Designing a minibinder against a cupin domain protein

An exposed strand poses a double chemical problem: its backbone needs hydrogen-bond partners, while its mixed greasy and charged side chains need compatible neighbors. The target here, a cupin domain protein from the Bacteroidota/Chlorobiota group, presents such a site to a 92-residue minibinder.

Target sequence: MDTIQEKILPKLLLLDKKDQHKVLRVTGEAGMSMPEHISTKEAVVIIQEGEATFEIDHKNYNLKKDDVFIIPAGAKHKLDIQSNFQAVVIMDIDSQIEFIN

Starting binder: HLSKKEKAEIKRRQLREIDAIADVLIRFVLRNSGKYTPKEMTAQLKKIVKENYKGYTLTLAANVKGHLIFKLSDENGNEILIFVAKKYLKPQ

Predicted starting complex, target first:
């Protein structure tokens, strides 16, 4: 099979929201990253495809398919995608994503 | 009166549509890499949405050291964020 033919920039799609929770999908490919940000409340991350490095408090975590982890409230983090990546993120409806300049 | 199954199908279609529009915008950015400054690219993407996709709105949600973050939204409350790395933009 030939190398990657299409470049998809990172996307963050709101899949659903209800009274208590909202669910987002993160999609990207190798070399893409999400800028440094926080979530004001905890966020549950479930990796469905691919591999990414997650940096939180200056420590790196390699995450891949089937990994589940929780981003602590207020923790500064960013995501660097290593291969075709898809993750579901579940957070409280009142949680806000704040990007850091 | 819509069943639960019909409501779910409508939601899936809406999500596929907003995701597909995001891909159109991303392809535009890639095909025009280096051609537009951040302000020019923002104007071009907003024009594409305004002219071709009734019921959708594109806003620039953040500019983080030259990296642009756009929010595409529809009238049904669906949203998608699109990250445009500064390497695809013409320097100021």
């Amino acid at each position: 099979m030939d190398t990657i033919q299409e470049k998809i920039l990172p996307k963050l799609l709101l899949l659903d929201k209800k009274d208590q929770h909202k669910v987002l999908r993160v999609t990207g490919e190798a070399g893409m990253s999400m800028p440094e940000h926080i979530s004001t409340k905890e966020a549950v991350v479930i990796i469905q495809e691919g591999e990414a490095t997650f940096e939180i408090d200056h420590k790196n975590y390699n995450l891949k398919k089937d990994d589940v982890f929780i981003i602590p409230a207020g923790a500064k983090h960013k995501l660097d995608i290593q291969s075709n990546f898809q993750a579901v993120v579940i957070m409280d409806i009142d949680s806000q994503i704040e990007f850091i300049n | 009166h819509l069943s639960k199954k019909e409501k779910a199908e409508i939601k899936r279609r809406q999500l596929r549509e907003i995701d597909a529009i995001a891909d159109v915008l991303i392809r535009f950015v890639l095909r025009n890499s280096g051609k537009y400054t951040p302000k020019e690219m923002t104007a071009q993407l907003k024009k594409i949405v305004k002219e071709n996709y009734k019921g959708y709105t594109l806003t620039l949600a953040a500019n983080v050291k030259g990296h642009l973050i756009f929010k595409l939204s529809d009238e049904n409350g669906n949203e998608i964020l699109i990250f445009v790395a500064k390497k695809y933009l013409k320097p100021q």

All structures are computed, and each outcome comes from comparing predicted interfaces rather than from measurement. Each mutant is made from, and judged against, the baseline, the best design so far. Changed residues belong to the binder, and the partners they touch belong to the target.

1. Isoleucine 80 to tyrosine alters a third-strand residue lying against target Lys11 and Leu13, and tyrosine 88 to tryptophan alters a loop residue touching Leu9. Might this mutant be expected to bind more poorly? Yes, far poorer binding is expected. It cannot be placed reliably on the target. The larger rings may not fit, though either change could be responsible.

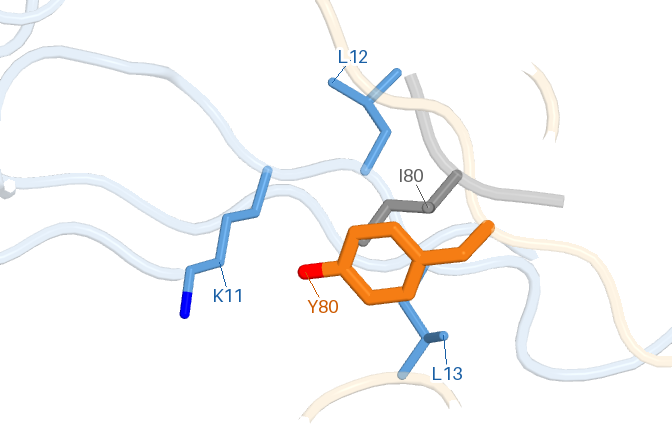
Isoleucine 80 to tyrosine beside target Lys11, Leu12 and Leu13, with the old side chain gray, the new one orange and target residues blue. Dashes in these pictures mark polar contacts in a single prediction; the text goes by what most predictions agree on, which may be fewer bonds.

2. Arginine 27 to alanine shortens a first-helix residue that grazes Glu6. Phenylalanine 83 to tyrosine alters a third-strand residue that shares a backbone hydrogen bond with Pro10 and nestles among Pro10, Leu12, Met34, Pro35 and Phe99. Is predicted binding worse than the baseline's? No, they are comparable. Ala27 makes no lasting contact, while Tyr83 loses the backbone bond and touches Leu9, Pro10 and Pro35. The rearranged packing may offset the losses.

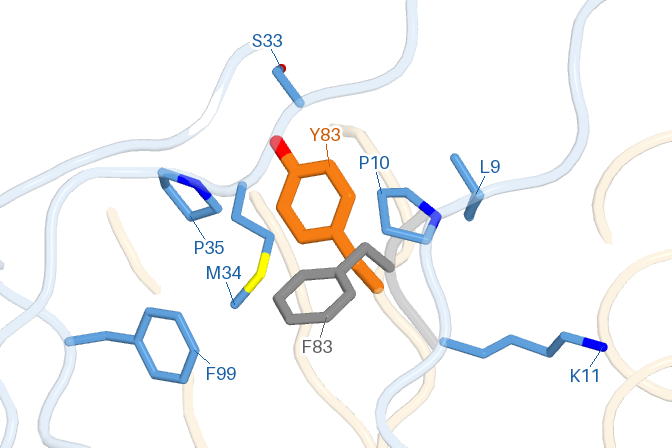
Phenylalanine 83 to tyrosine among target Leu9, Pro10, Met34, Pro35 and Phe99.

3. Lysine 5 to glutamate, in the first helix, and histidine 67 to glutamine, in the second strand, replace residues with no stable target contact. Is this mutant a stronger predicted binder? Yes, far stronger, and both changes enter the baseline. Glu5 remains unengaged, but Gln67 hydrogen-bonds to the Ser33 backbone and rests on Pro35. This added foothold probably helps, although neither change is tested alone.

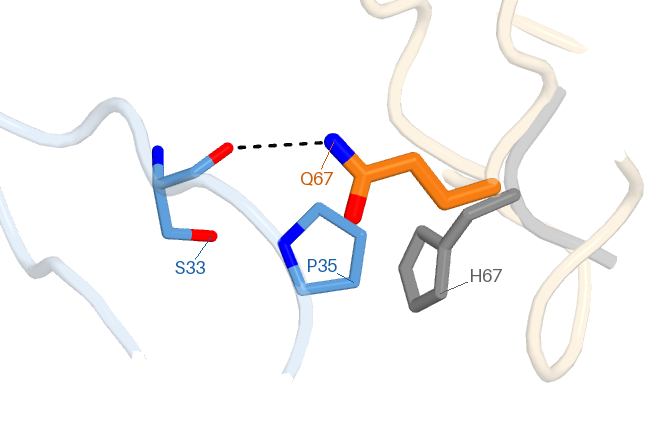
Histidine 67 to glutamine beside target Ser33 and Pro35.

4. Leucine 81 to tyrosine and phenylalanine 83 to tryptophan both enlarge third-strand residues. Leu81 pairs its backbone with Leu12 and touches Leu12 and Phe99; Phe83 pairs with Pro10 and also meets Met34, Pro35 and Phe99. Which direction does predicted binding move? Downward. Tyr81 keeps only its backbone bond, and Trp83 lets go of Pro10. Binder Gln67 loses its Ser33 bond and binder Val64 and Ile69 leave Pro35, although binder Lys65 reaches Asn101. The combined bulk may disturb neighboring packing.

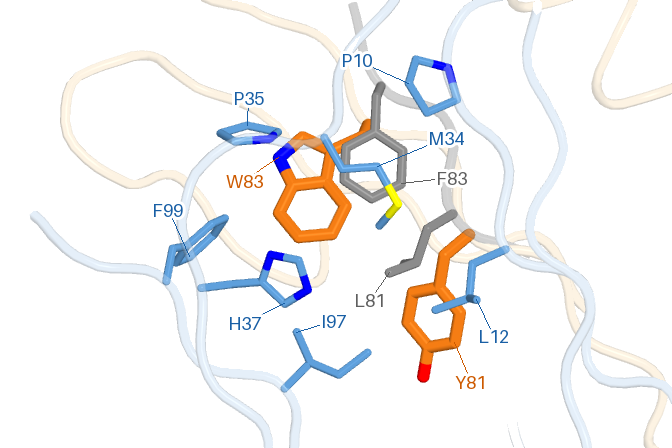
Leucine 81 to tyrosine and phenylalanine 83 to tryptophan near target Pro10, Leu12, Met34, Pro35 and Phe99.

5. Aspartate 23 to serine replaces a helix residue salt-bridged to Lys11, and isoleucine 69 to valine trims a second-strand residue touching Pro35 and Phe99. True or false: this mutant is predicted to outperform the baseline. False, it should underperform by a wide margin. Ser23 hydrogen-bonds to Lys11, Val69 retains only Phe99, and binder Leu30 loses Leu9. Shortening both side chains may loosen the interface, but their effects cannot be separated.

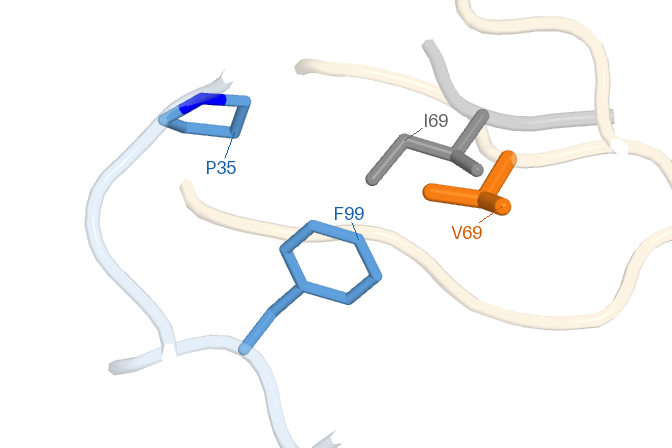
Isoleucine 69 to valine beside target Pro35 and Phe99.

6. Leucine 81 to methionine alters the strand residue against Leu12 and Phe99, and valine 84 to isoleucine alters one that brushes Leu9. Might binding be expected to suffer? No, it should be similar, and the baseline stands. Both new residues preserve the old contacts, though binder Val29 loses Leu9. Flexible, nonpolar methionine appears to fill leucine's role.

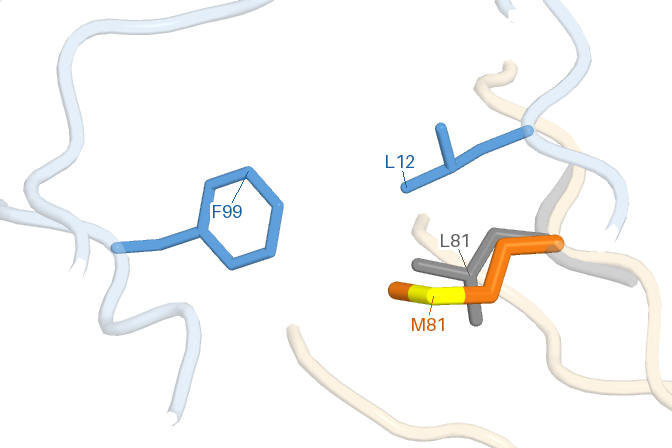
Leucine 81 to methionine beside target Leu12 and Phe99.

7. Aspartate 23 to asparagine neutralizes a salt-bridge partner of Lys11, while leucine 81 to methionine again alters the residue against Leu12 and Phe99. Is this mutant predicted to bind worse than the baseline? No, better, and both changes are kept. Asn23 hydrogen-bonds to Lys11, Met81 holds Leu12 but not Phe99, and binder Ile69 loses Pro35. A neutral amide seems sufficient beside the lysine, but these contacts do not explain the gain.

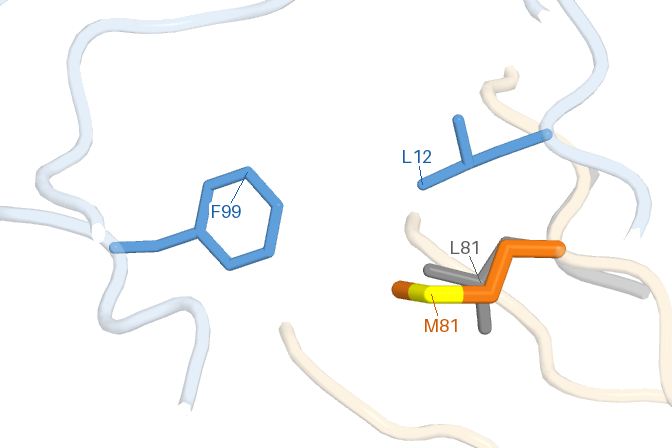
Leucine 81 to methionine with target Leu12 and Phe99.

8. Alanine 62 to asparagine and valine 64 to methionine lie in the first strand, where Ala62 skims Phe99 and Val64 contacts Pro35 and Phe99. Is this mutant a stronger binder? No, it is predicted to be far weaker. Asn62 still skims Phe99, and Met64 adds Ile100 to the old partners, so the contacts offer no clear cause. Extra bulk, or a polar group beside the aromatic ring, may be costly.

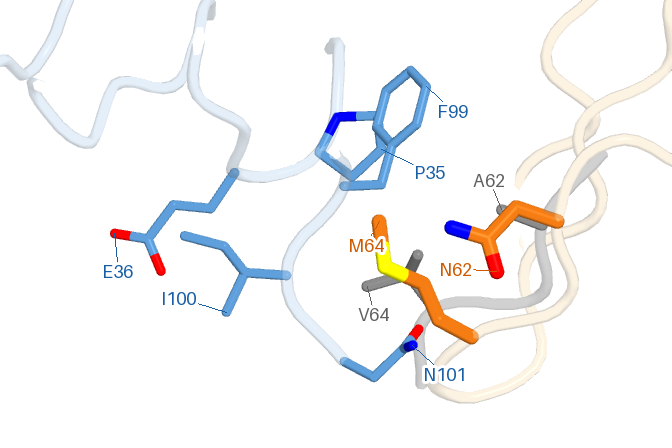
Alanine 62 to asparagine and valine 64 to methionine near target Pro35, Phe99 and Ile100.

9. Arginine 27 to glutamate reverses the charge of a helix residue that, in this baseline, forms a salt bridge with Glu6. Which way does modelled binding move? Downward. Glu27 has no stable partner. Since alanine is tolerated here in mutant 2, repulsion from Glu6 may matter more than the missing bridge.

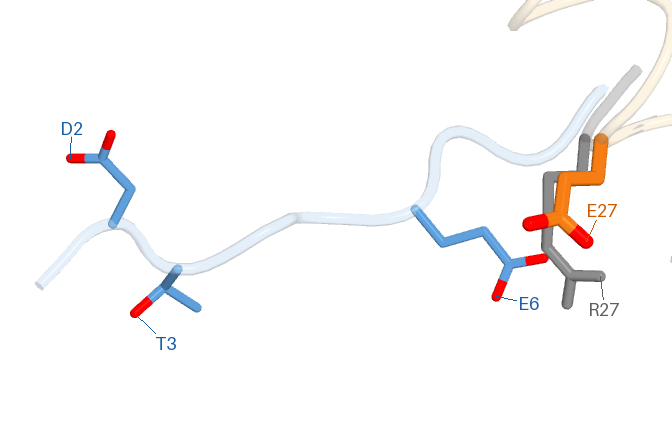
Arginine 27 to glutamate near target Asp2, Thr3 and Glu6.

10. Glycine 66 to tyrosine alters a loop residue without a steady partner, and glutamine 67 to tryptophan alters its neighbor, which here rests on Pro35. True or false: this mutant would outperform the baseline. False, a tie is predicted. Tyr66 stays unengaged, while Trp67 spreads across Ser33, Met34 and Pro35. Binder Phe83 gains Lys11 and Leu12, but binder Val64 loses Pro35 and Phe99, so gains and losses may cancel.

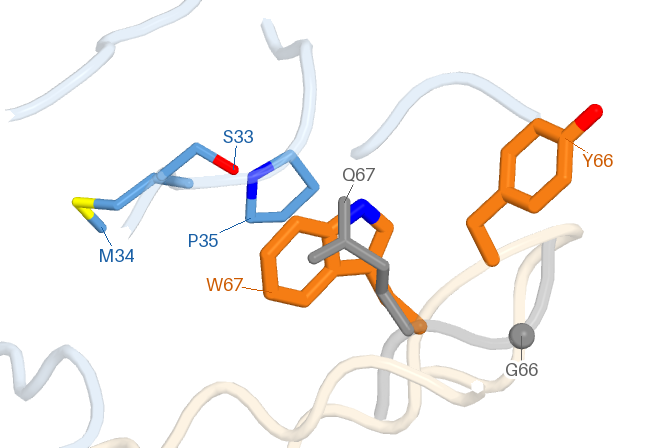
Glycine 66 to tyrosine and glutamine 67 to tryptophan near target Ser33, Met34 and Pro35.

11. Isoleucine 26 to arginine replaces a helix residue against Leu9 and Lys11, and isoleucine 80 to valine shortens the strand residue against Lys11 and Leu13. Might poorer binding be expected? Yes, much poorer. The binder shifts: Arg26 meets Ile8, and Val80 takes over the Leu14 backbone bond from binder Glu79. The binder's own Lys11 bridges to target Asp16 but approaches the like-charged Lys18. Losing nonpolar packing probably lets the strand slip out of register.

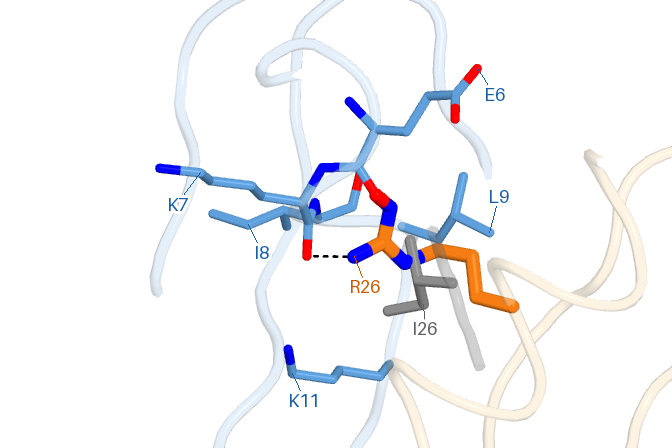
Isoleucine 26 to arginine near target Ile8, Leu9 and Lys11.

12. Glycine 66 to aspartate puts a charge on the loop position that lacks a stable target contact. Is predicted binding worse than the baseline's? No, it is better, and the change is carried forward. Asp66 also has no steady partner, while binder Phe83 gains Leu12 and binder Val64 loses Phe99. The benefit may be indirect, through loop shape or overall charge; the contacts do not settle it.

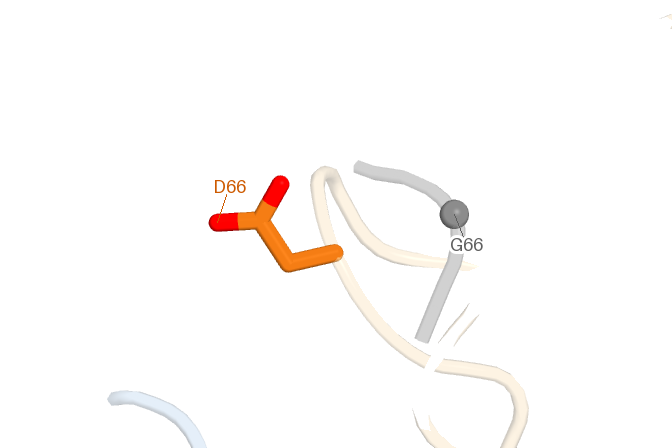
Glycine 66 to aspartate, with no target residue near enough to draw.

13. Glycine 77 to tryptophan and isoleucine 80 to tryptophan both alter the third strand, where Gly77 lightly contacts Leu14 and Lys17 and Ile80 lies against Lys11 and Leu13. Is this mutant a stronger binder? No, it is computed to be far weaker. No trustworthy bound arrangement emerges. As in mutant 1, a ring at position 80 may obstruct strand pairing, though Trp77 could also contribute.

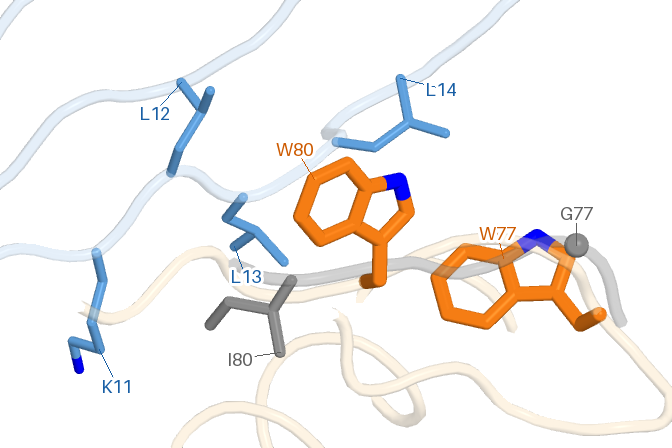
Glycine 77 to tryptophan and isoleucine 80 to tryptophan, laid onto the baseline's pose beside target Lys11, Leu12, Leu13 and Leu14.

14. Glutamine 67 to histidine and methionine 81 to leucine restore starting residues. Gln67 now bonds to both the backbone and side chain of Ser33 and touches Pro35; Met81 contacts Leu12 and Phe99. Which direction does predicted binding move? Nowhere much, so the baseline stays. His67 keeps the Ser33 backbone bond and Pro35, and Leu81 matches methionine's contacts. Engaging this patch may matter more than having glutamine specifically.

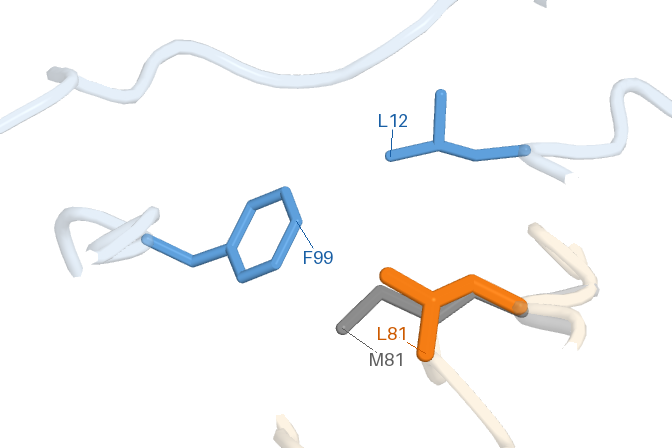
Methionine 81 to leucine beside target Leu12 and Phe99.

15. Leucine 30 to lysine alters a helix residue resting against Lys7 and Leu9. True or false: this mutant is expected to outperform the baseline. False, it should underperform. Lys30 touches Glu6 and Lys7 and bonds to the Lys7 backbone, but abandons Leu9. The new polar bond apparently does not repay the lost hydrophobic contact.

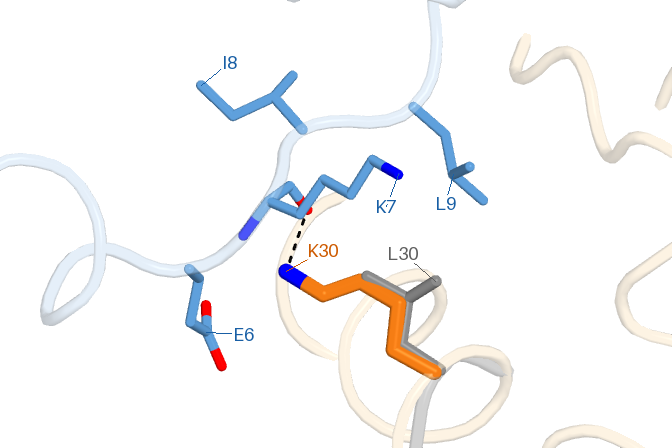
Leucine 30 to lysine near target Glu6, Lys7, Ile8 and Leu9.

16. Glutamine 67 to asparagine shortens the residue engaging Ser33 and Pro35, and glutamate 79 to arginine alters a strand residue whose backbone pairs with Leu14. Might this mutant be expected to bind more poorly? Yes, far more poorly. Asn67 loses its partners, while Arg79 keeps the backbone bond and leans on Leu14 but sits near the positive Lys22. Binder Ala62 and Val64 lose Phe99 and Pro35, respectively. Insufficient reach and charge repulsion are both plausible causes.

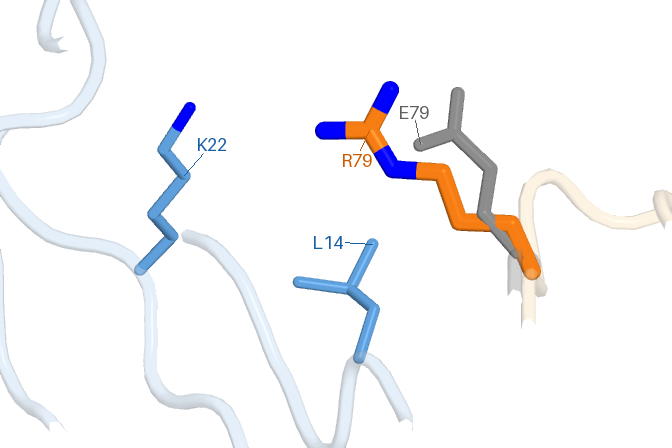
Glutamate 79 to arginine near target Leu14 and Lys22.

The best design overall is mutant 12, predicted to bind far better than the start. It carries lysine 5 to glutamate, aspartate 23 to asparagine, glycine 66 to aspartate, histidine 67 to glutamine and leucine 81 to methionine.

Final binder: HLSKEEKAEIKRRQLREIDAIANVLIRFVLRNSGKYTPKEMTAQLKKIVKENYKGYTLTLAANVKDQLIFKLSDENGNEIMIFVAKKYLKPQ

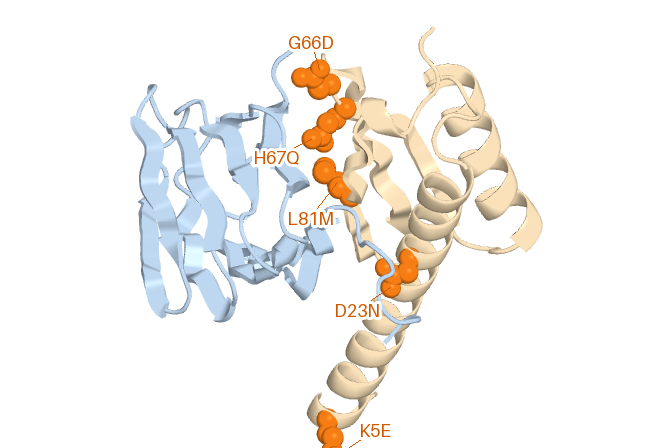
The final complex, with the target pale blue, the binder pale orange and side chains that differ from the start as orange spheres.

The predictions favor a binder strand whose backbone at positions 79, 81 and 83 pairs with target Leu14, Leu12 and Pro10. Along it, they favor isoleucine at 80, leucine or methionine at 81, and phenylalanine at 83, where tyrosine appears tolerated. On the binder's helix, nonpolar Ile26 and Leu30 cover target Leu9, while Asp19 and Asn23 give target Lys11 polar partners. Around target Pro35 and Phe99, the favored binder residues are nonpolar Ala62, Val64 and Ile69, with a side chain at 67 long enough to reach Ser33 and aspartate in the loop at 66.

The predictions disfavor glutamate at 27 and lysine at 30. On the less certain evidence of paired changes, they also argue against large rings at 80 or 81, arginine at 26 or 79, larger residues at 62 and 64, and shorter ones at 23, 67, 69 or 80.